Client: The target is a TetR family transcriptional regulator from Bradyrhizobium: MREAARRAAVSPGAPFRHFPNRDALMAAVAEEAQRRFRAEIEVVLGQIPATDPLARFRAFGLAYLRWAMRNPAHFEIISTGRYFVHGSSAELTRDNAELVALTERMLADAAAQGLLRSTDLKRIQIAGRALVYGFARMNLDGHFPRWGVDEDEVERMAEEVIDLFIAGIAKPAP

My starting minibinder is: MTKYEKQAKKLEKMVEKKFKSIPKDDYESKIKLIEALADLYDELKNDLLKQTVDKLIKRITKKL

Predicted structure:
Amino acid sequence: MREAARRAAVSPGAPFRHFPNRDALMAAVAEEAQRRFRAEIEVVLGQIPATDPLARFRAFGLAYLRWAMRNPAHFEIISTGRYFVHGSSAELTRDNAELVALTERMLADAAAQGLLRSTDLKRIQIAGRALVYGFARMNLDGHFPRWGVDEDEVERMAEEVIDLFIAGIAKPAP
Amino acid sequence: MTKYEKQAKKLEKMVEKKFKSIPKDDYESKIKLIEALADLYDELKNDLLKQTVDKLIKRITKKL
């Protein structure tokens, strides 16, 4: 009797936001990791005016790297696809599409302002993605010490590598 | 307190102790704990215990 009444008092929305199985729970874990990543990106980009799209693009890449280095478990969960069924979450699909569109907008705006050496925006996008994912993965896998980059140098190296990439795609200042 | 409420509190205590025992930089063990909790969810039949596991997964995910 009293147990039934207590159970009846629990929120009726979903069954306590119960997930039907392991796979749905792991998708929800990935959703939380993605929300935290998205929130970090929004904070960083909120500090840079929309009229400076190349600076925003640089800031996005650096925020990605810093977030991945500071949140290795979250990064591992959202980046590998080993922990949840791909395509099982409408939220993850929407968030991923929005992040892609955001960076595409930044590059398109930078091109429209004449800031880029090349207007091959797809190649720039893929190169940037390969750079930040690869750097974060190499750090997580422990490669940098054997390549002569100590743990306390990694964040500085990340910034230098991002700046090298930006310098390579940007027109020189007049 | 019902027997399931006691079991739920015991589960919470045990999982929090296990999570705290994992070294800060051992992200793989933290993920394995979450996976074990997700597997346990599928095995449980009692709704309160299922709710408890769901809440623990959410709490741990925020602390990763």

How does it sit?

Consultant: The structures and changes in binding here all come from prediction, not measurement. The binder's second helix lies against target Arg22, Met26 and Val29, with its Tyr27 and Ile31 reaching the patch around target Ala73. Its third helix and tail run from target Phe16 to His74. The best design at any point is our baseline.

Client: What happens if binder Gln51 goes to Glu and Leu64 to Met? They touch target Phe16 and the Ala73–His74 pair, respectively.

Consultant: The variant is predicted to stabilize the complex and becomes the baseline. The pose shifts, but both positions keep their partners, so the contacts leave the gain unexplained.

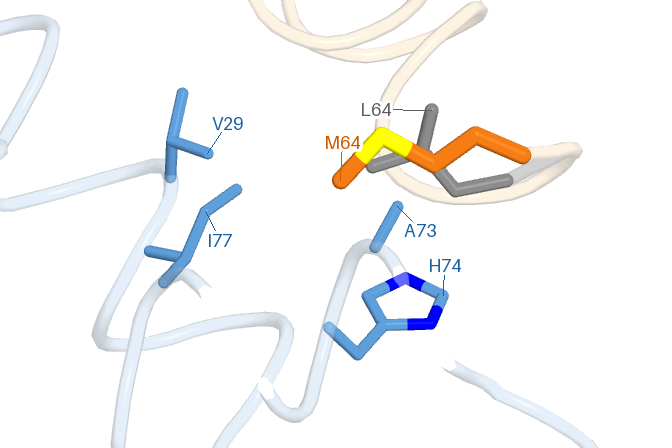
Leu64 to Met near target Ala73, His74 and Ile77, with the old side chain gray, the new one orange and target residues blue. In every panel, a dashed line is a polar contact in that particular model; the discussion ignores those that don't recur across predictions.

Client: Next, Tyr27 to Val, Asp42 to Trp and Asp54 to Val. Tyr27 rests on target Pro72, Ala73, Glu76 and Leu140, Asp42 hydrogen-bonds to the target's Arg22 backbone, and Asp54 meets its Phe19 and Leu25.

Consultant: This scores below the baseline. Val27 keeps the same partners, but in a shifted pose Trp42 lies against target Pro20 and Asn21, and Val54 retains only Phe19. Losing the backbone hydrogen bond may contribute.

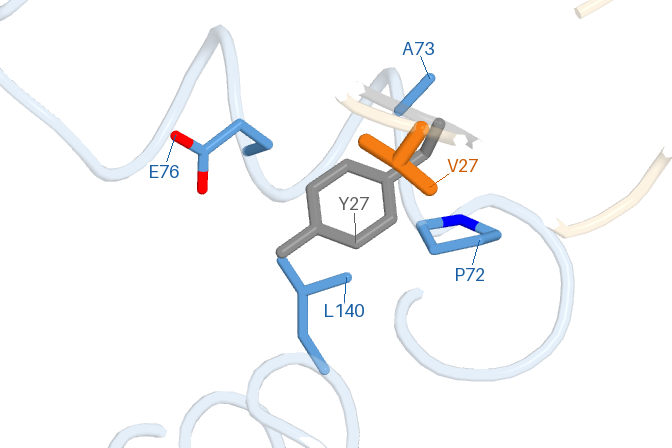
Tyr27 to Val beside target Pro72, Ala73, Glu76 and Leu140.

Client: And Ala38 to Leu with Thr61 to Leu? Ala38 sits against target Arg22 and Met26, while Thr61 contacts target Val29 and Glu32 and makes a backbone hydrogen bond with His74.

Consultant: The calculation strongly disfavors them and finds no reliable binding arrangement. One or both sites may lack room for leucine.

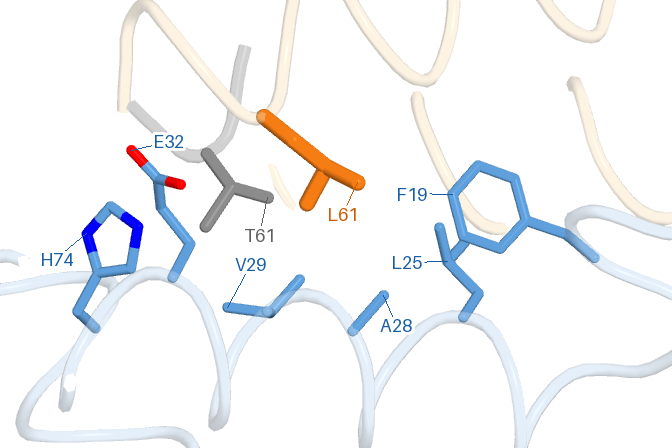
Thr61 to Leu with target Val29, Glu32 and His74.

Client: Suppose Tyr27, on the target's Pro72 patch, goes to Arg, and Leu49, with no steady target contact, goes to Met.

Consultant: That is computed to be unfavorable. Arg27 gains a salt bridge to target Glu76 and a hydrogen bond to the Leu140 backbone, but it also approaches target Arg137. Repulsion there could offset those gains.

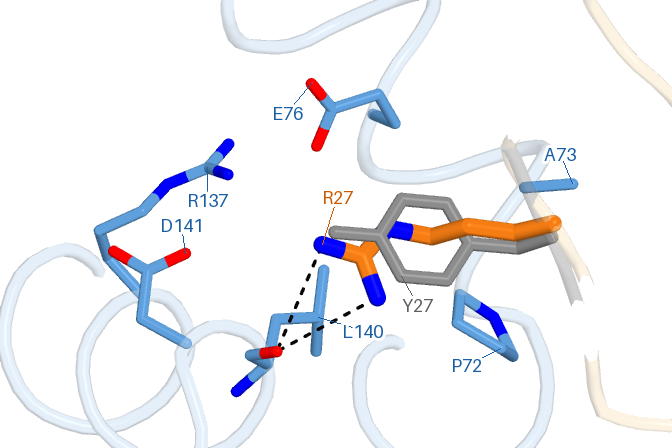
Tyr27 to Arg among target Glu76, Arg137 and Leu140.

Client: What about Ile34 to Phe and Glu35 to Leu? Ile34 lies on target Met26 and Val29, and Glu35 pairs with target Arg22 and touches Tyr83.

Consultant: They are predicted to destabilize the complex greatly, leaving the binder's placement uncertain. Leucine cannot form the salt bridge, and the ring may crowd its neighbors.

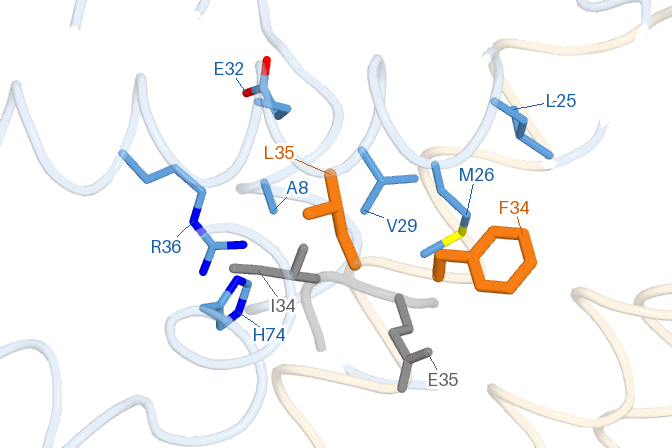
Ile34 to Phe and Glu35 to Leu, with target Met26 and Val29.

Client: Take Leu11 to Pro, Val15 to Ile and Glu51 to Tyr. Only Glu51 has a steady target partner, Phe16.

Consultant: The variant scores far below the baseline. The pose moves, and Tyr51 meets target Arg7 instead. Proline lacks the backbone NH a helix needs, so it may disrupt the binder's first helix.

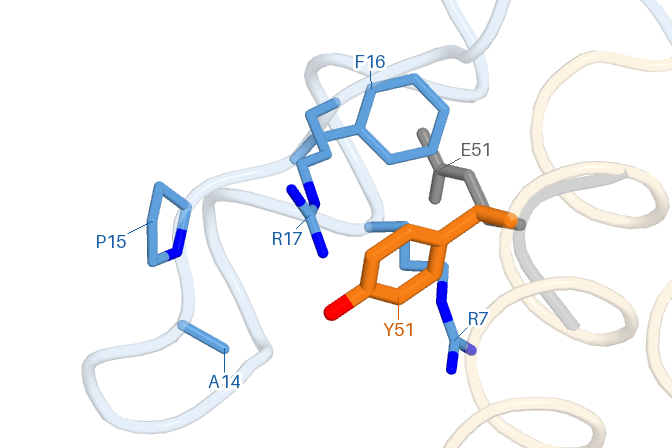
Glu51 to Tyr near target Arg7 and Phe16.

Client: How about the binder's own Phe19 to Leu, plus Lys45 to Asp? Neither is in lasting contact with the target.

Consultant: The calculation disfavors the pair. Leu19 stays clear of the target and Asp45 only grazes target Val10, which offers no clear explanation.

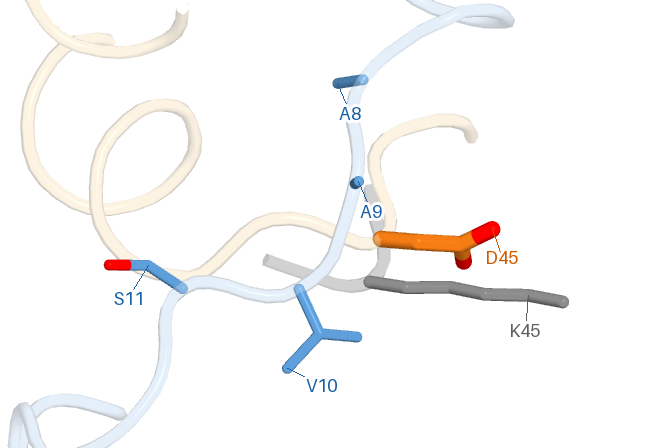
Lys45 to Asp near target Val10.

Client: Now Asp42 to Ser and Ile57 to Tyr. Asp42 bonds to the target's Arg22 backbone, and Ile57 touches its Leu25.

Consultant: These are computed to be highly unfavorable. Ser42 loses its hydrogen bond. Tyr57 bonds to the backbone of target Leu25 and Met26 and reaches Val29, but binder Ile34 loses Val29, and binder Ala38 trades Arg22 and Met26 for Leu25. The ring may be displacing the second helix.

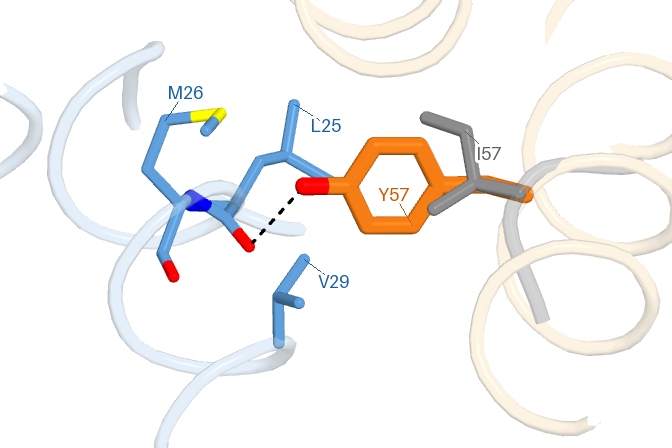
Ile57 to Tyr against target Leu25, Met26 and Val29.

Client: What of Leu44 to Tyr and Leu49 to His, both without a consistent target partner?

Consultant: A large destabilization is predicted. Neither new residue engages the target, yet the pose shifts and the binder's Ile34, Asp42 and Glu51 each lose a contact. The leucines may support the binder's own fold.

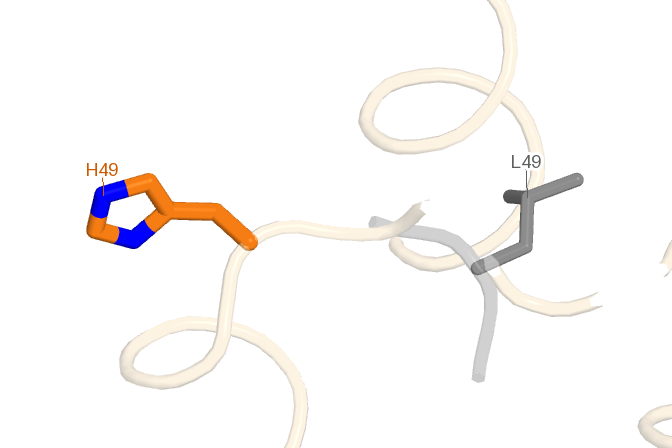
Leu49 to His, with no target residue near enough to draw.

Client: Consider Asp42 to Gln, Asp54 to Glu and Ile57 to Val. Their present target partners are Arg22, the Phe19–Leu25 pair and Leu25, respectively.

Consultant: The calculation favors this variant, so all three changes join the baseline. Gln42 keeps the backbone hydrogen bond and also touches target Asn21, Glu54 hydrogen-bonds to target His18, and Val57 still meets Leu25. The longer polar side chains may reach their partners more easily, though no change is tested alone.

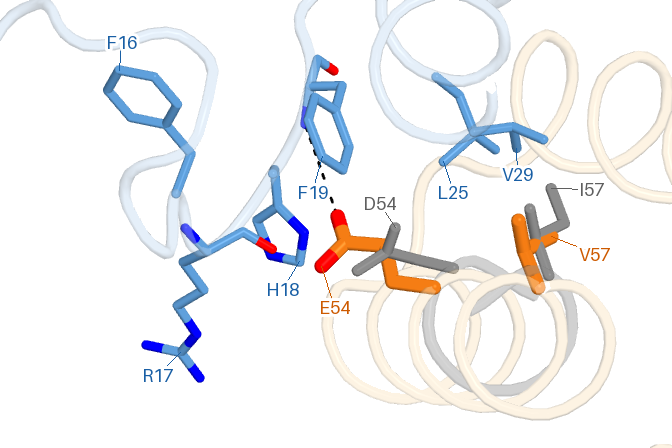
Asp54 to Glu and Ile57 to Val by target His18, Phe19 and Leu25.

Client: What if Tyr27 to Arg is paired with Glu54 to Tyr? Tyr27 covers the target's Pro72 patch, and Glu54 contacts its His18 and Phe19.

Consultant: That scores well below the baseline. Arg27 again sits with both target Glu76 and Arg137. Tyr54 lies against target Phe16, Phe19 and Leu25 but gives up the His18 hydrogen bond, which hydrophobic contact may not replace.

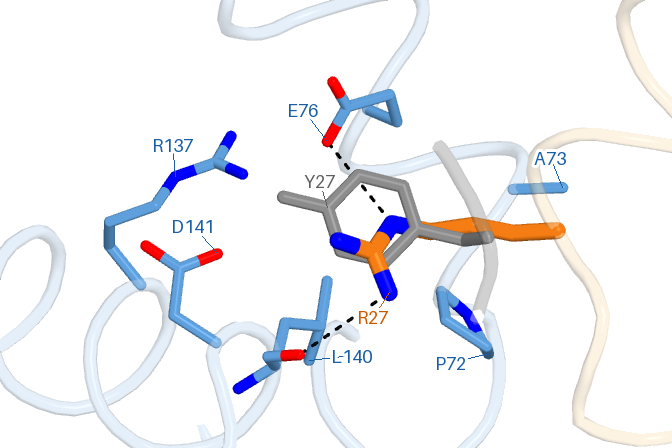
Tyr27 to Arg near target Glu76 and Arg137.

Client: And Glu35 to Ala with Tyr41 to Arg? Glu35 pairs with target Arg22 and touches Met26 and Tyr83. Tyr41 lies on target Phe19 and Leu25 and bonds to the Phe19 backbone.

Consultant: They are strongly disfavored by the calculation. The pose shifts, and Ala35 only brushes Arg22 and Met26. Arg41 keeps the hydrogen bond but no longer nestles against Phe19. The missing salt bridge and ring are both plausible costs.

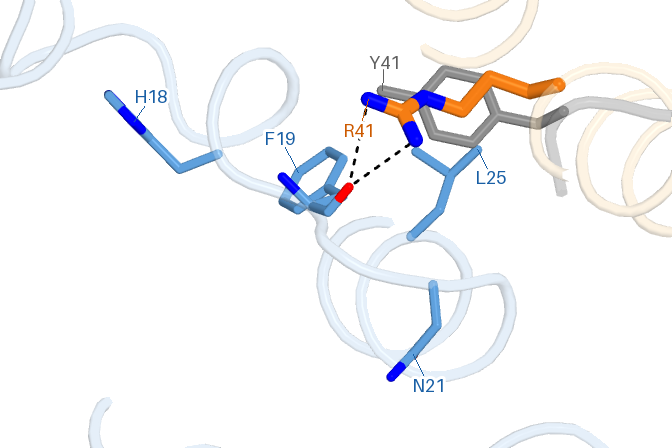
Tyr41 to Arg beside target Phe19 and Leu25.

Client: Try Ile31 to Trp, Ile34 to Tyr and Lys62 to Glu. On the target, Ile31 meets Ala73, Glu76, Ile77 and Tyr83, Ile34 meets Met26 and Val29, and Lys62 meets Glu32 and Arg36.

Consultant: The combination is computed to be very unfavorable, and no dependable pose emerges. Large rings probably overfill the spaces the isoleucines occupy. This says little about Glu62 itself.

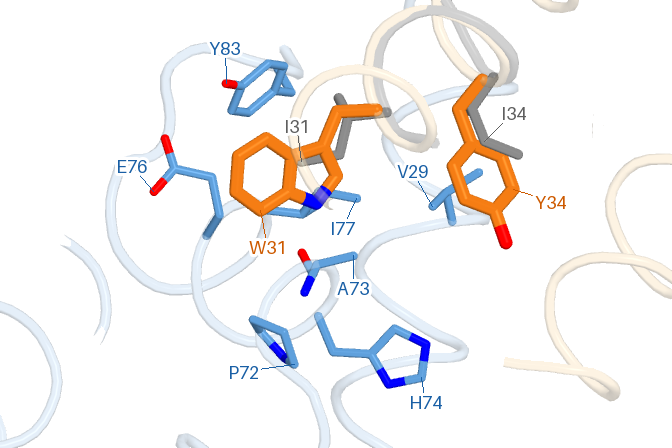
Ile31 to Trp and Ile34 to Tyr, overlaid on the baseline pose near target Val29, Ala73 and Ile77.

Client: How about Glu12 to Thr and Lys62 to Asp? Glu12 has no steady target contact, while Lys62 lies by target Glu32 and Arg36.

Consultant: These score above the baseline and are carried forward. Thr12 remains off the interface. Asp62 forms a salt bridge with Arg36, which may outweigh the like charge of nearby Glu32. Elsewhere, binder Glu54 gains target Arg17 and a bond to the His18 backbone, and binder Val57 gains Phe16.

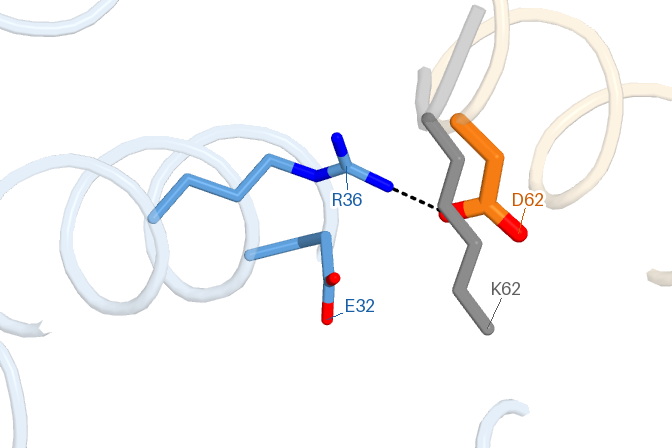
Lys62 to Asp with target Glu32 and Arg36.

Client: Next, Tyr27 to Met, Ile31 to Arg and Gln42 to Met. The first two share the target's Ala73 patch, and Gln42 contacts its Asn21 and Arg22.

Consultant: They are predicted to destabilize the complex severely, with no trustworthy placement. Arg31 would bring charge into a largely nonpolar site, and Met42 cannot match glutamine's hydrogen bonding. Either could contribute.

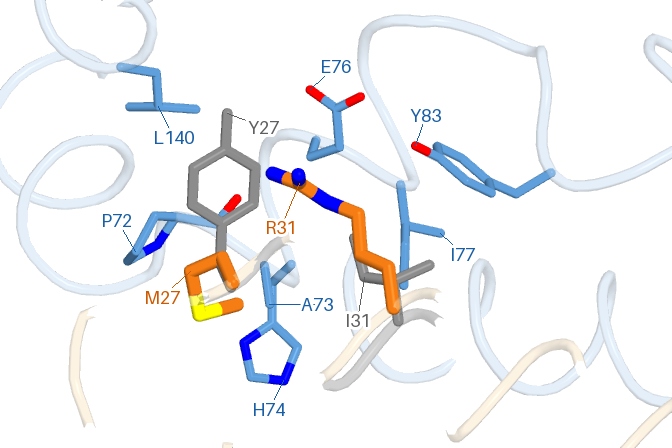
Tyr27 to Met and Ile31 to Arg, overlaid on the baseline pose by target Ala73, Glu76 and Ile77.

Client: Suppose Val57 goes back to Ile and Met64 back to Leu. Val57 touches target Phe16 and Leu25, and Met64 now touches target Ala73, His74 and Ile77.

Consultant: The calculation heavily disfavors that. Ile57 loses Phe16, Leu64 loses Ile77, and binder Glu54 loses its backbone hydrogen bond. Methionine's longer, flexible chain may fit its site better.

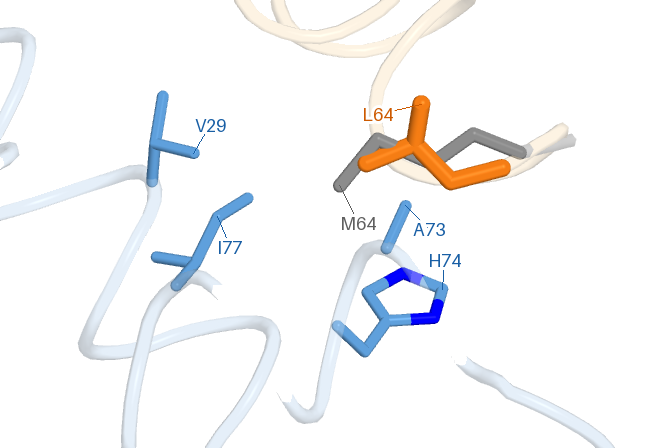
Met64 to Leu near target Ala73, His74 and Ile77.

Client: And Met64 to Leu with Glu54 to Phe? Met64 has those same partners, and Glu54 touches target Arg17 and Phe19 and bonds to the His18 backbone.

Consultant: This scores far below the baseline. Leu64 again misses Ile77. Phe54 meets target Phe16, Phe19 and Leu25 without the hydrogen bond, while the binder's Val57 and Lys58 lose Phe16. The ring may be taking their place.

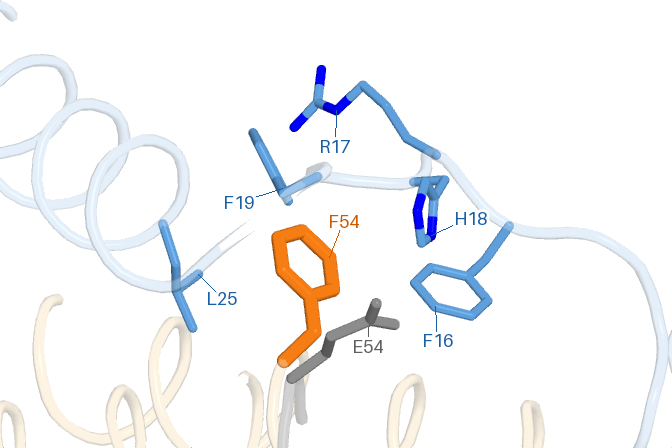
Glu54 to Phe among target Phe16, Phe19 and Leu25.

Client: What about Tyr41 to Arg and Glu54 to Pro? Both touch target Phe19 and hydrogen-bond to its loop.

Consultant: The variant is computed to be deeply unfavorable, and its pose is unresolved. Proline may distort the binder's third helix just as the loop loses its tyrosine partner.

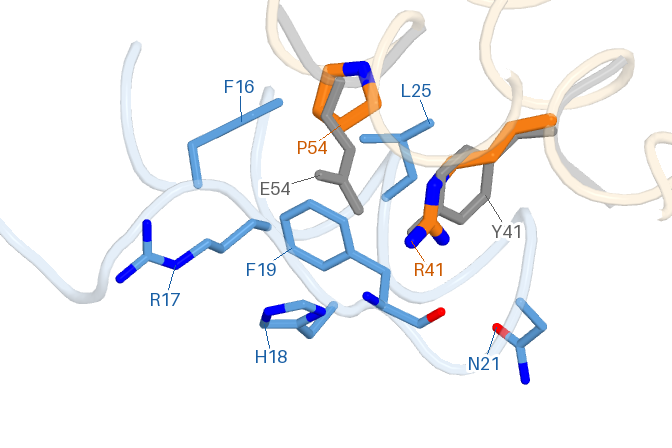
Tyr41 to Arg and Glu54 to Pro, overlaid on the baseline pose near target His18 and Phe19.

Client: Which design is best overall?

Consultant: The one carrying Thr12, Gln42, Glu51, Glu54, Val57, Asp62 and Met64. It scores far above the start, with a confidently predicted interface: MTKYEKQAKKLTKMVEKKFKSIPKDDYESKIKLIEALADLYQELKNDLLKETVEKLVKRITDKM

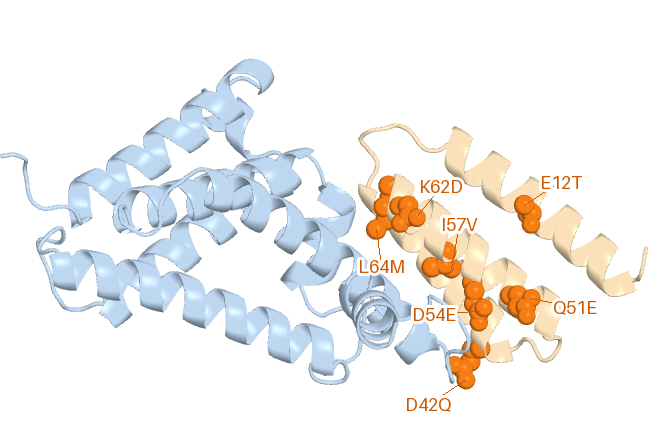
The final complex, with the target pale blue, the binder pale orange and side chains that differ from the start as orange spheres.

Client: So what does this target want from a binder?

Consultant: Changes came in groups, so individual preferences are inferences. The predictions favor a snug, mostly nonpolar center: binder Tyr27 and Ile31 on the target's Ala73 patch, Ile34 and a small Ala38 against its Met26, a compact Val57 on its Leu25, and a flexible Met64 reaching its Ile77.

Around that, they favor acidic Glu35 and Asp39 facing target Arg22, and Asp62 facing target Arg36. Binder Tyr41, Gln42 and Glu54 supply hydrogen bonds to the target's backbone, and Thr61 makes a backbone bond with target His74.

They disfavor added bulk at binder positions 31, 34, 38, 57 and 61, rings at 54, arginine at 27, 31 or 41, and proline within the helices. They also favor leaving the binder's Leu44 and Leu49 alone, even though neither steadily touches the target.